The binder covers a surface made mostly of loops, with a helix and parts of strands alongside, on 2-amino-4-hydroxy-6-hydroxymethyldihydropteridine diphosphokinase from Woeseiaceae. The structures are computer predictions, and every outcome is calculated from their interfaces rather than measured.

Target sequence: MIRIYLGLGSNLRPMENLRRCVAELRQRFDFKQFSSVYMNAAIGFQGEDFLNAVVAVETDLCIEEVTQELELIHKQCGRERGTNAFMSRTLDIDLLLYGNDIIETYGVPRSDILEYSFVLCPLAEIAPAMRHPATGQSFAEHWEKFDKAAHPLKKLPINLFGVTNL

Starting binder, an 84-residue minibinder: HLTEDEKIDDLTYLYFDFANTVRALYMQGLLGNPASLALLEGMAQGWLDEFDEYFPEPDPEEREFKNYLAGNQEKKLSLVRAQQ

The two are predicted to dock like this:
């Protein structure tokens, strides 16, 4: 079993879509942890507002098989958007980490981890002591050094398991 | 009768309806239209009215939630008003 970390984001009916994503992940992987839900609000009109979270799951799948499973979840969650694919991006699932491996062809560790608060903050929440495979620094250390003032990121009182035990 | 979680879910849903409408109007070049501003002001007021109905005596966490989401709506409205 290898631990993997997934970044989740949604901007269209995001509570429904994030909860569906978690339900699909529970069916395919050994679900271990989820972060709080954070709002990433765009400055101005040019970006989109999102809800973001990070989850940790365990699997015996190789990275190729993990990528295939994530694509299936995207297709299943995408079916409940409208019929226009250009207007219907409702759920993003990103593979952030595949254990401690560095696999450039699959983009792990994902570069977004160190670039965006909406990835790093929830990751550091659930894996503060884990070290970034390339930098050797913990995610708590990366978060402490991160320039948080550029974009407001807010933890919301949202329960991804709203109908289940917490 | 809605649970607290269902109330938060509804308010979050309504916020994203507002935010996505702002962006859709932006992409269509319609943010200068007075009808667009009127629509968005109605949506933001509807959000506030719904919050007050769900949480007439909000606790500190609920107040923080209101302040953040309503604040974001007001920031976007201020930018839209500047397009008029």
């Amino acid at each position: 079993m290898i631990r993997i970390y997934l970044g989740l984001g949604s901007n269209l009916r995001p509570m429904e879509n994030l909860r569906r994503c978690v339900a699909e992940l529970r069916q395919r992987f050994d679900f271990k942890q989820f972060s709080s839900v954070y709002m990433n609000a765009a400055i101005g009109f040019q970006g989109e507002d999102f809800l973001n979270a990070v989850v940790a799951v365990e699997t015996d799948l190789c990275i190729e098989e993990v990528t295939q499973e994530l694509e299936l979840i995207h297709k299943q969650c995408g079916r409940e958007r409208g019929t226009n694919a250009f207007m219907s991006r409702t759920l993003d699932i990103d593979l952030l980490l595949y254990g401690n491996d560095i696999i450039e062809t699959y983009g792990v560790p994902r570069s977004d981890i160190l670039e965006y608060s909406f990835v790093l903050c929830p990751l550091a929440e659930i894996a503060p002591a884990m070290r970034h495979p390339a930098t050797g620094q913990s995610f708590a250390e990366h978060w402490e050094k991160f320039d948080k003032a550029a974009h407001p990121l807010k933890k919301l009182p949202i329960n991804l398991f709203g109908v289940t035990n917490l | 009768h809605l649970t607290e979680d269902e109330k938060i879910d509804d308010l979050t849903y309504l916020y994203f309806d507002f935010a996505n409408t702002v962006r859709a109007l932006y992409m269509q070049g319609l943010l200068g239209n007075p009808a667009s501003l009127a629509l968005l002001e109605g949506m933001a007021q509807g959000w506030l009215d719904e919050f007050d109905e769900y949480f007439p005596e909000p606790d500190p966490e609920e107040r923080e939630f209101k302040n953040y989401l309503a604040g974001n709506q007001e920031k976007k409205l201020s930018l839209v008003r500047a397009q008029q």

Substitutions are always in the binder, and each mutant is compared with its parent, the best design so far.

## Mutant 1

Problem: Arg23 forms a salt bridge with target Glu48 and hydrogen-bonds to the backbone of target Phe45 and Gln46. Tyr26 rests on those same two residues, and Leu69 on target Met39. What does Arg23→Glu/Tyr26→Val/Leu69→Ile do?

Solution: Computed binding goes down. Glu23 loses the hydrogen bonds and puts negative charge beside Glu48, Val26 loses Gln46, and Ile69 keeps Met39. Repulsion is a plausible cause, though untested alone.

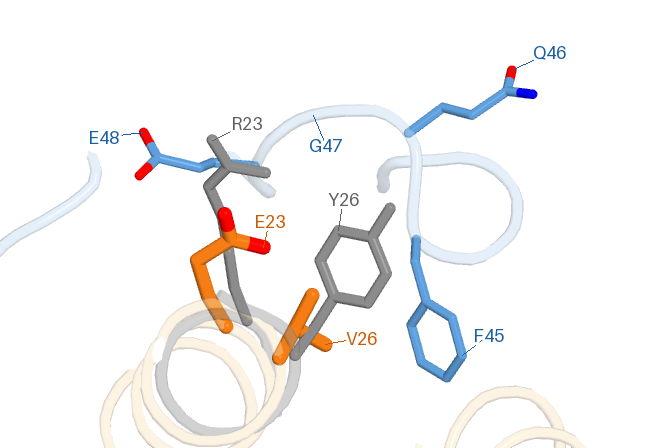
Arg23→Glu/Tyr26→Val beside target Phe45, Gln46 and Glu48, with old side chains gray, new ones orange and target residues blue. Only one of the repeated predictions is pictured each time, with dashes for its possible hydrogen bonds; the text goes by what most predictions agree on, which may be fewer bonds.

## Mutant 2

Problem: Glu64 pairs with target Lys154, Tyr68 lies against target Met39, Lys154 and Leu156, and Gln83 touches target Phe45. How does Glu64→Val/Tyr68→Arg/Gln83→Asn fare?

Solution: Predicted affinity decreases sharply, and no reliable complex emerges. Removing an acid and adding a base near Lys154 may be unfavorable.

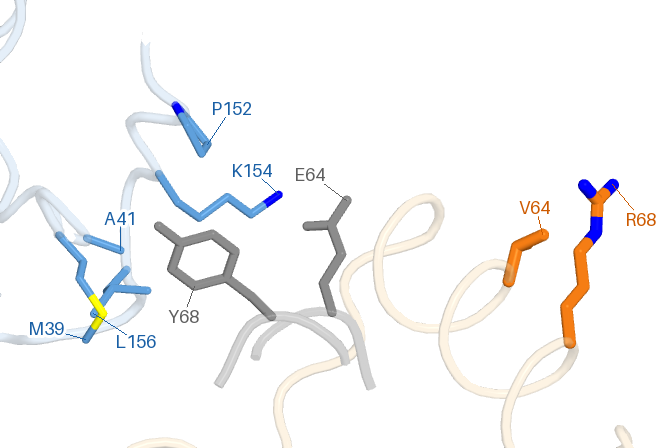
Glu64→Val/Tyr68→Arg on the parent's pose, near target Met39, Lys154 and Leu156.

## Mutant 3

Problem: Tyr15, in helix 1, touches target Met39 and hydrogen-bonds to target Asp49, while Arg23 and Tyr26 hold the target's Phe45 loop. What follows from Tyr15→Met/Arg23→Gln/Tyr26→Phe?

Solution: The mutant is far inferior by the score, with its placement uncertain. Losing Tyr15's hydroxyl and Arg23's charge together may weaken the hold on the loop's acids.

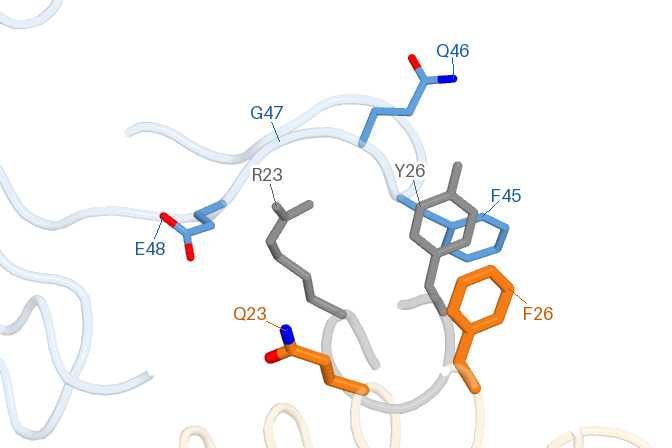
Arg23→Gln/Tyr26→Phe on the parent's pose, beside target Phe45, Gln46 and Glu48.

## Mutant 4

Problem: Asp9 touches Met15 and forms a salt bridge with Arg19, both in a target helix. What does Asp9→Glu do?

Solution: Predicted affinity decreases. Glu9 keeps both interactions, but packing shifts elsewhere: Thr12 trades target Met15 for Leu51, and Tyr68 leaves target Leu156. The longer acid may nudge the binder out of position.

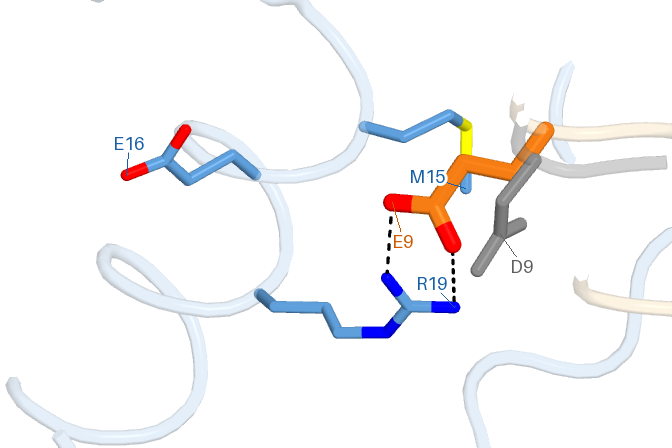
Asp9→Glu beside target Met15, Glu16 and Arg19.

## Mutant 5

Problem: Asp9 pairs with target Arg19, Tyr26 covers target Phe45 and Gln46, and Glu61 touches target Pro157. How does Asp9→Gln/Tyr26→Ala/Glu61→Phe compare?

Solution: Computed binding goes down steeply, and the model cannot settle on a pose. Losing a salt bridge and an aromatic ring could both contribute.

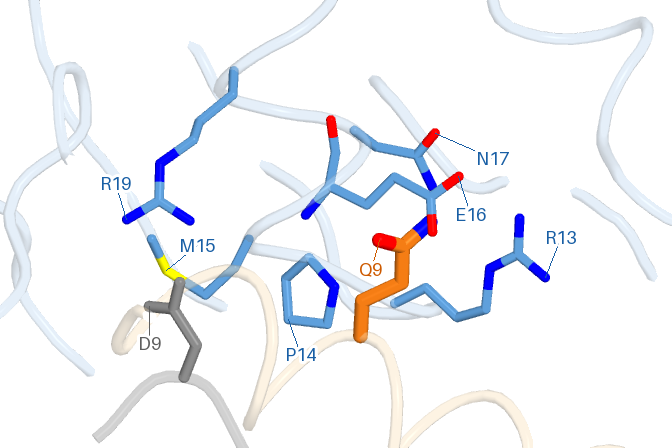
Asp9→Gln on the parent's pose, near target Met15, Glu16 and Arg19.

## Mutant 6

Problem: Tyr15 spans target Met39 and Asp49. What happens with Tyr15→Asn?

Solution: By the score, the mutant is inferior. Asn15 hardly reaches either partner, and Arg23 loses its hydrogen bond to target Phe45. Asparagine is polar but probably too short to replace tyrosine here.

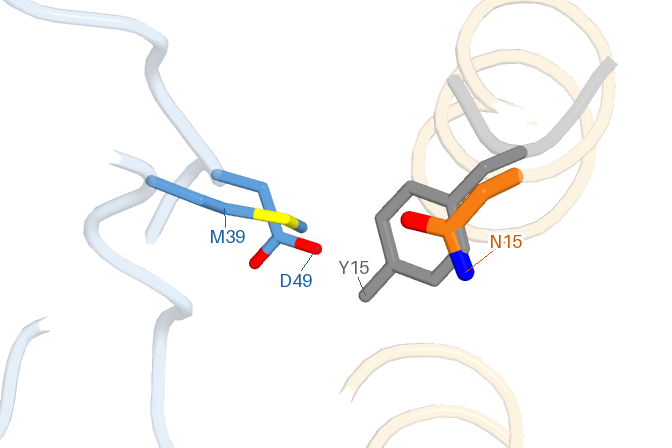
Tyr15→Asn beside target Met39 and Asp49.

## Mutant 7

Problem: Val22 and the loop residue Leu31 flank target Phe45, and Phe65 sits against target Pro157. What does Val22→Ala/Leu31→Arg/Phe65→Ile do?

Solution: Predicted affinity decreases greatly, leaving no trustworthy pose. A smaller side chain and a new charge may spoil the nonpolar pocket around Phe45, although the change at 65 could also matter.

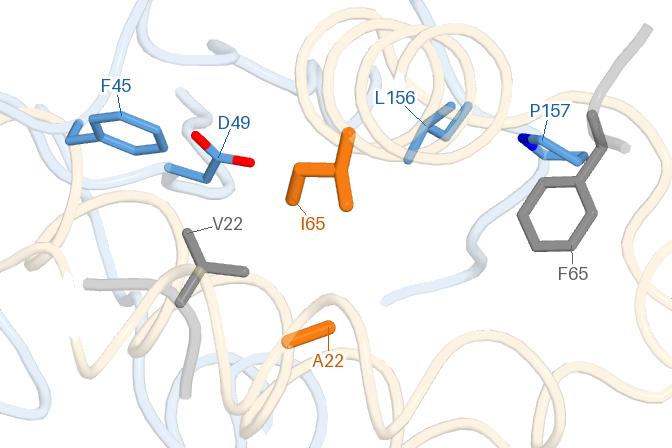
Val22→Ala/Phe65→Ile on the parent's pose, with target Phe45 and Pro157.

## Mutant 8

Problem: Phe16 nestles among target Asn11, Pro14, Met39, Asp49, Phe50 and Leu51. Leu31 touches target Phe45, and Leu69 target Met39. How does Phe16→Leu/Leu31→Ala/Leu69→Lys fare?

Solution: It is far inferior by the score and cannot be placed reliably. Leucine may underfill Phe16's pocket, but the other substitutions also remove hydrophobic bulk or add charge.

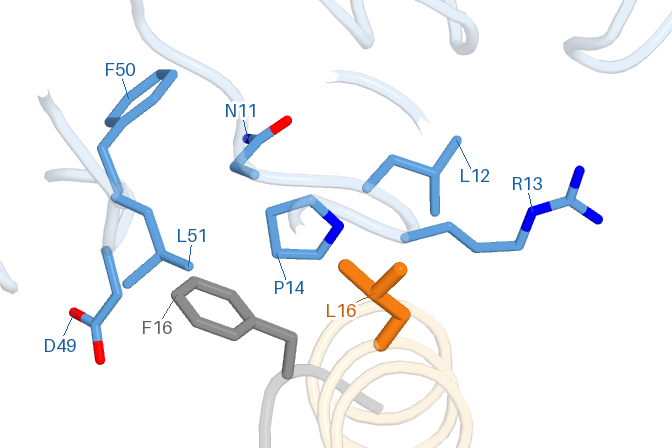
Phe16→Leu on the parent's pose, among target Asn11, Pro14, Phe50 and Leu51.

## Mutant 9

Problem: Glu4 has no stable target contact, Thr12 touches target Met15 and Ile158, and Glu64 pairs with target Lys154. What results from Glu4→Arg/Thr12→Val/Glu64→Asp?

Solution: Computed binding goes up, and this mutant becomes the parent. Arg4 grazes target Pro157, Val12 keeps Met15 but loses Ile158, and Asp64 retains the salt bridge. Valine may suit its nonpolar neighbor, but the contacts do not reveal which substitution helps.

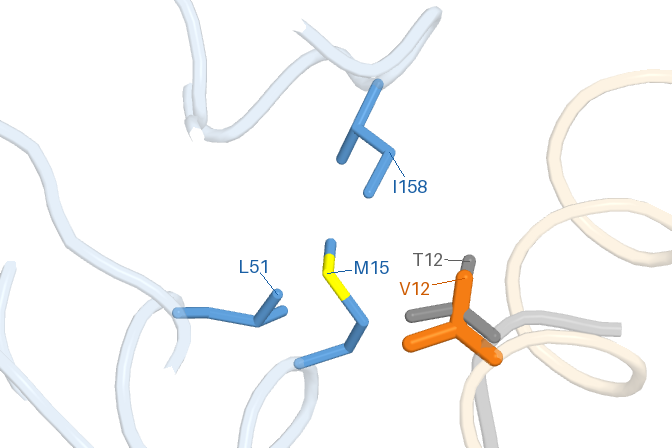
Thr12→Val beside target Met15, Leu51 and Ile158.

## Mutant 10

Problem: Val22 leans on target Phe45. What does Val22→Ile do?

Solution: Predicted affinity is essentially unchanged, so the parent stays. Ile22 makes the same contact, suggesting that either branched side chain fits.

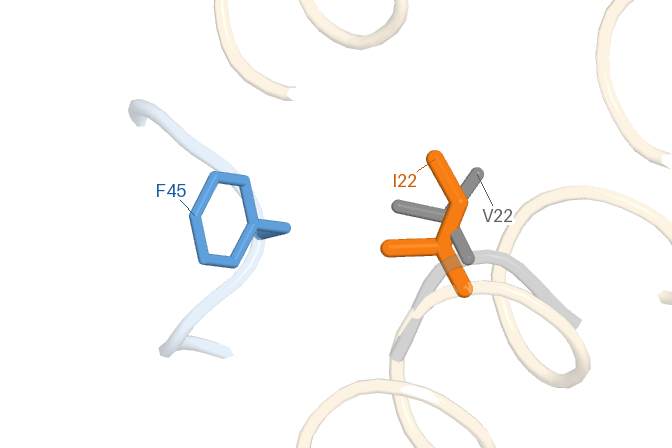
Val22→Ile beside target Phe45.

## Mutant 11

Problem: Tyr15 contacts target Met39 and Asp49, Phe16 fills the neighboring pocket, and Asn20 hydrogen-bonds to target Asn11's backbone. How does Tyr15→Leu/Phe16→His/Asn20→Tyr compare?

Solution: Computed binding goes far down, with no dependable pose. Lost hydrogen bonding, a more polar ring in the pocket and added bulk at 20 are all possible causes.

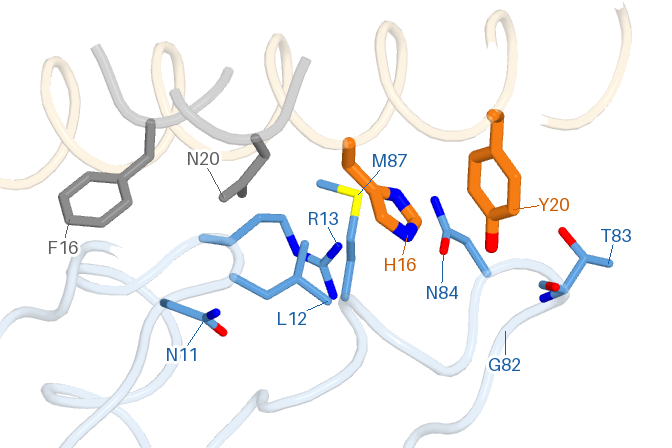
Phe16→His/Asn20→Tyr on the parent's pose, near target Asn11, Leu12 and Arg13.

## Mutant 12

Problem: Ala19 only brushes target Asp49. What follows from Ala19→Met?

Solution: The score stays about level, and the parent is kept. Met19 also just brushes Asp49. Lys76 trades its salt bridge with Asp49 for contact with target Phe45, and Asn20 loses its hydrogen bond, so the added bulk seems only to reshuffle interactions.

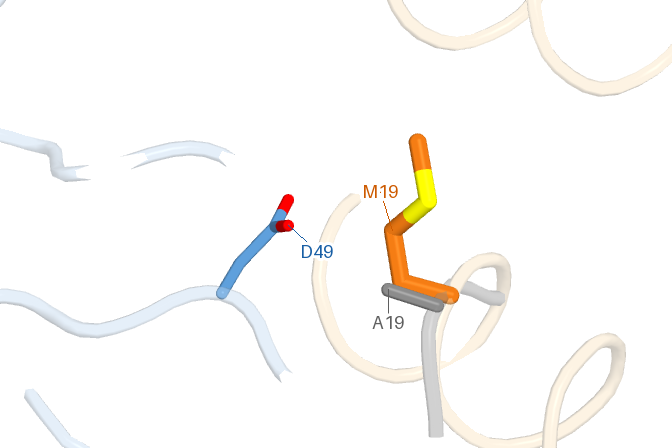
Ala19→Met beside target Asp49.

## Mutant 13

Problem: The binder's Tyr13 lies against the target's Arg13. What does Tyr13→Asp do?

Solution: Predicted affinity increases, making this the new parent. Asp13 touches target Arg13 and Met15 and hydrogen-bonds to the backbone of target Met15 and Glu16, while the binder's Asp17 gains a salt bridge with Arg13. A short carboxylate suits the exposed backbone NH groups at the start of a helix, which probably outweighs the like charge of Glu16.

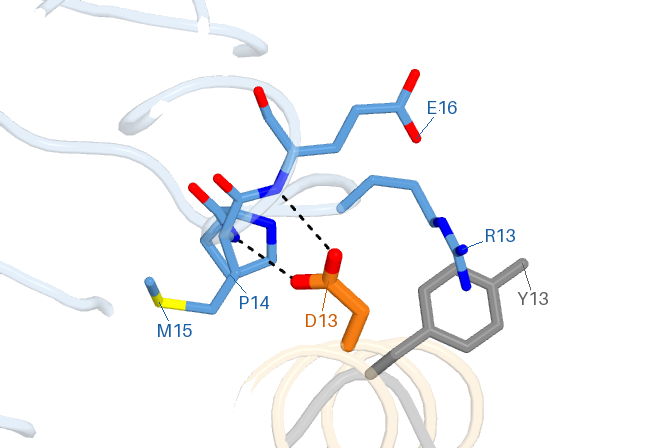
Tyr13→Asp beside target Arg13, Pro14, Met15 and Glu16.

## Mutant 14

Problem: Asp13 binds the start of the target helix, Phe16 occupies its pocket, and Leu79 touches target Gly44 and Phe45. How does Asp13→Arg/Phe16→Arg/Leu79→Phe fare?

Solution: Predicted affinity decreases drastically, and the binding mode becomes uncertain. One new arginine may repel target Arg13, while the other would bring charge into a largely nonpolar pocket.

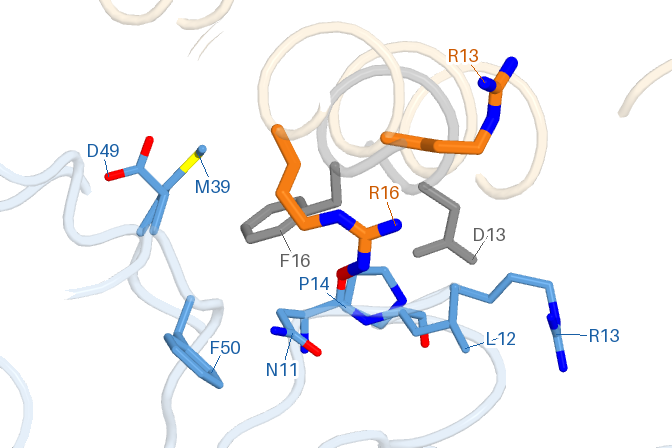
Asp13→Arg/Phe16→Arg near target Asn11, Arg13, Pro14 and Phe50.

## Mutant 15

Problem: Asp9 pairs with target Arg19, Ala19 skims target Asp49, and Tyr68 covers target Met39, Lys154 and Leu156. What does Asp9→Tyr/Ala19→Leu/Tyr68→Met do?

Solution: Computed binding goes down. Tyr9 gains a hydrogen bond to target Asn159's backbone, Leu19 meets Asp49, and Met68 keeps the old partners. However, the salt bridges at binder positions 9 and 64 vanish, along with Tyr15's hydrogen bond, probably costing more than is gained.

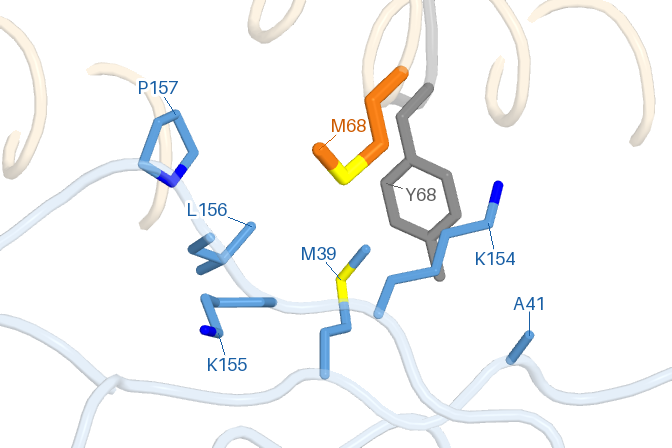
Tyr68→Met beside target Met39, Lys154 and Leu156.

## Mutant 16

Problem: Glu61, in helix 3, touches target Pro157. What happens with Glu61→Ser?

Solution: Computed binding holds roughly steady, and the parent remains. Ser61 scarcely reaches Pro157, so this contact appears to contribute little.

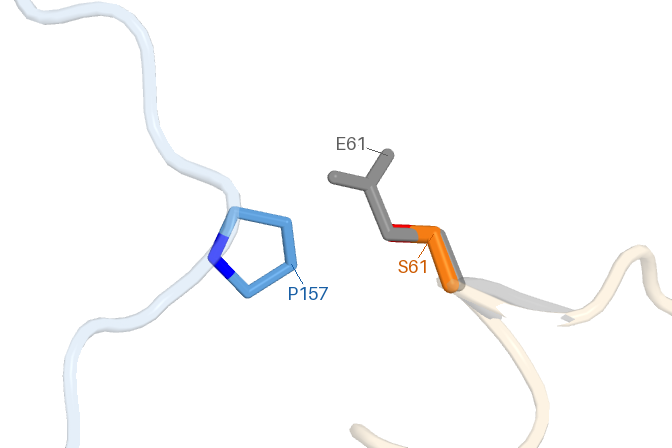
Glu61→Ser beside target Pro157.

## Mutant 17

Problem: Arg4 grazes target Pro157, Glu61 rests on it, and Asp13 hydrogen-bonds to the backbone of target Met15 and Glu16. How does Arg4→Gln/Asp13→Leu/Glu61→Ser compare?

Solution: It is far inferior by the score. Gln4 and Leu13 make no lasting target contact, Ser61 barely reaches Pro157, and Asp17 loses its salt bridge with target Arg13. Since Glu61→Ser alone changes little and Arg4 is peripheral, losing Asp13 is the likeliest cause.

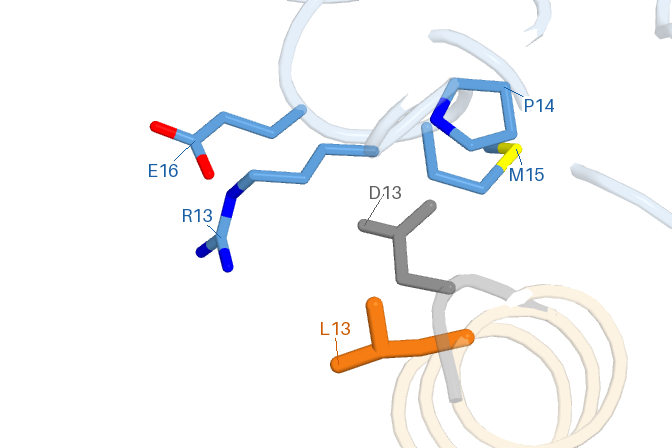
Asp13→Leu beside target Arg13, Met15 and Glu16.

## What the target wants

The best design is mutant 13, carrying Glu4→Arg/Thr12→Val/Tyr13→Asp/Glu64→Asp. Its interface is modelled with confidence, and its predicted affinity is far above that of the starting binder.

Final sequence: HLTRDEKIDDLVDLYFDFANTVRALYMQGLLGNPASLALLEGMAQGWLDEFDEYFPEPDPEERDFKNYLAGNQEKKLSLVRAQQ

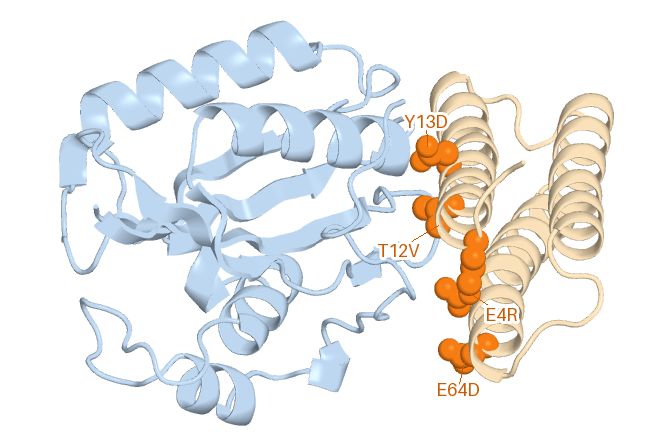
The final complex, with the target pale blue, the binder pale orange and side chains that differ from the start as orange spheres.

Single substitutions give the clearest lessons, all in helix 1. The predictions favor aspartate at 13 against the start of the target helix, aspartate over glutamate at 9 opposite target Arg19, and tyrosine over asparagine at 15 to reach target Met39 and Asp49.

Contacts and combined substitutions suggest the rest. The models favor Phe16 in the central pocket, Asn20 against the backbone of target Asn11, Arg23 facing target Glu48, and an acid at 64 for target Lys154. Target Phe45 is enclosed by the largely nonpolar Val22, Tyr26, Leu31, Leu79 and Val80, while Phe65, Tyr68 and Leu69 cover the patch of target Met39, Leu156 and Pro157. Methionine at 19, isoleucine at 22 and serine at 61 are each tolerated without gain.

The predictions favor keeping these hydrophobic groups full and uncharged, and avoiding changes that break several polar links at once or set like charges against target Arg13, Glu48 or Lys154.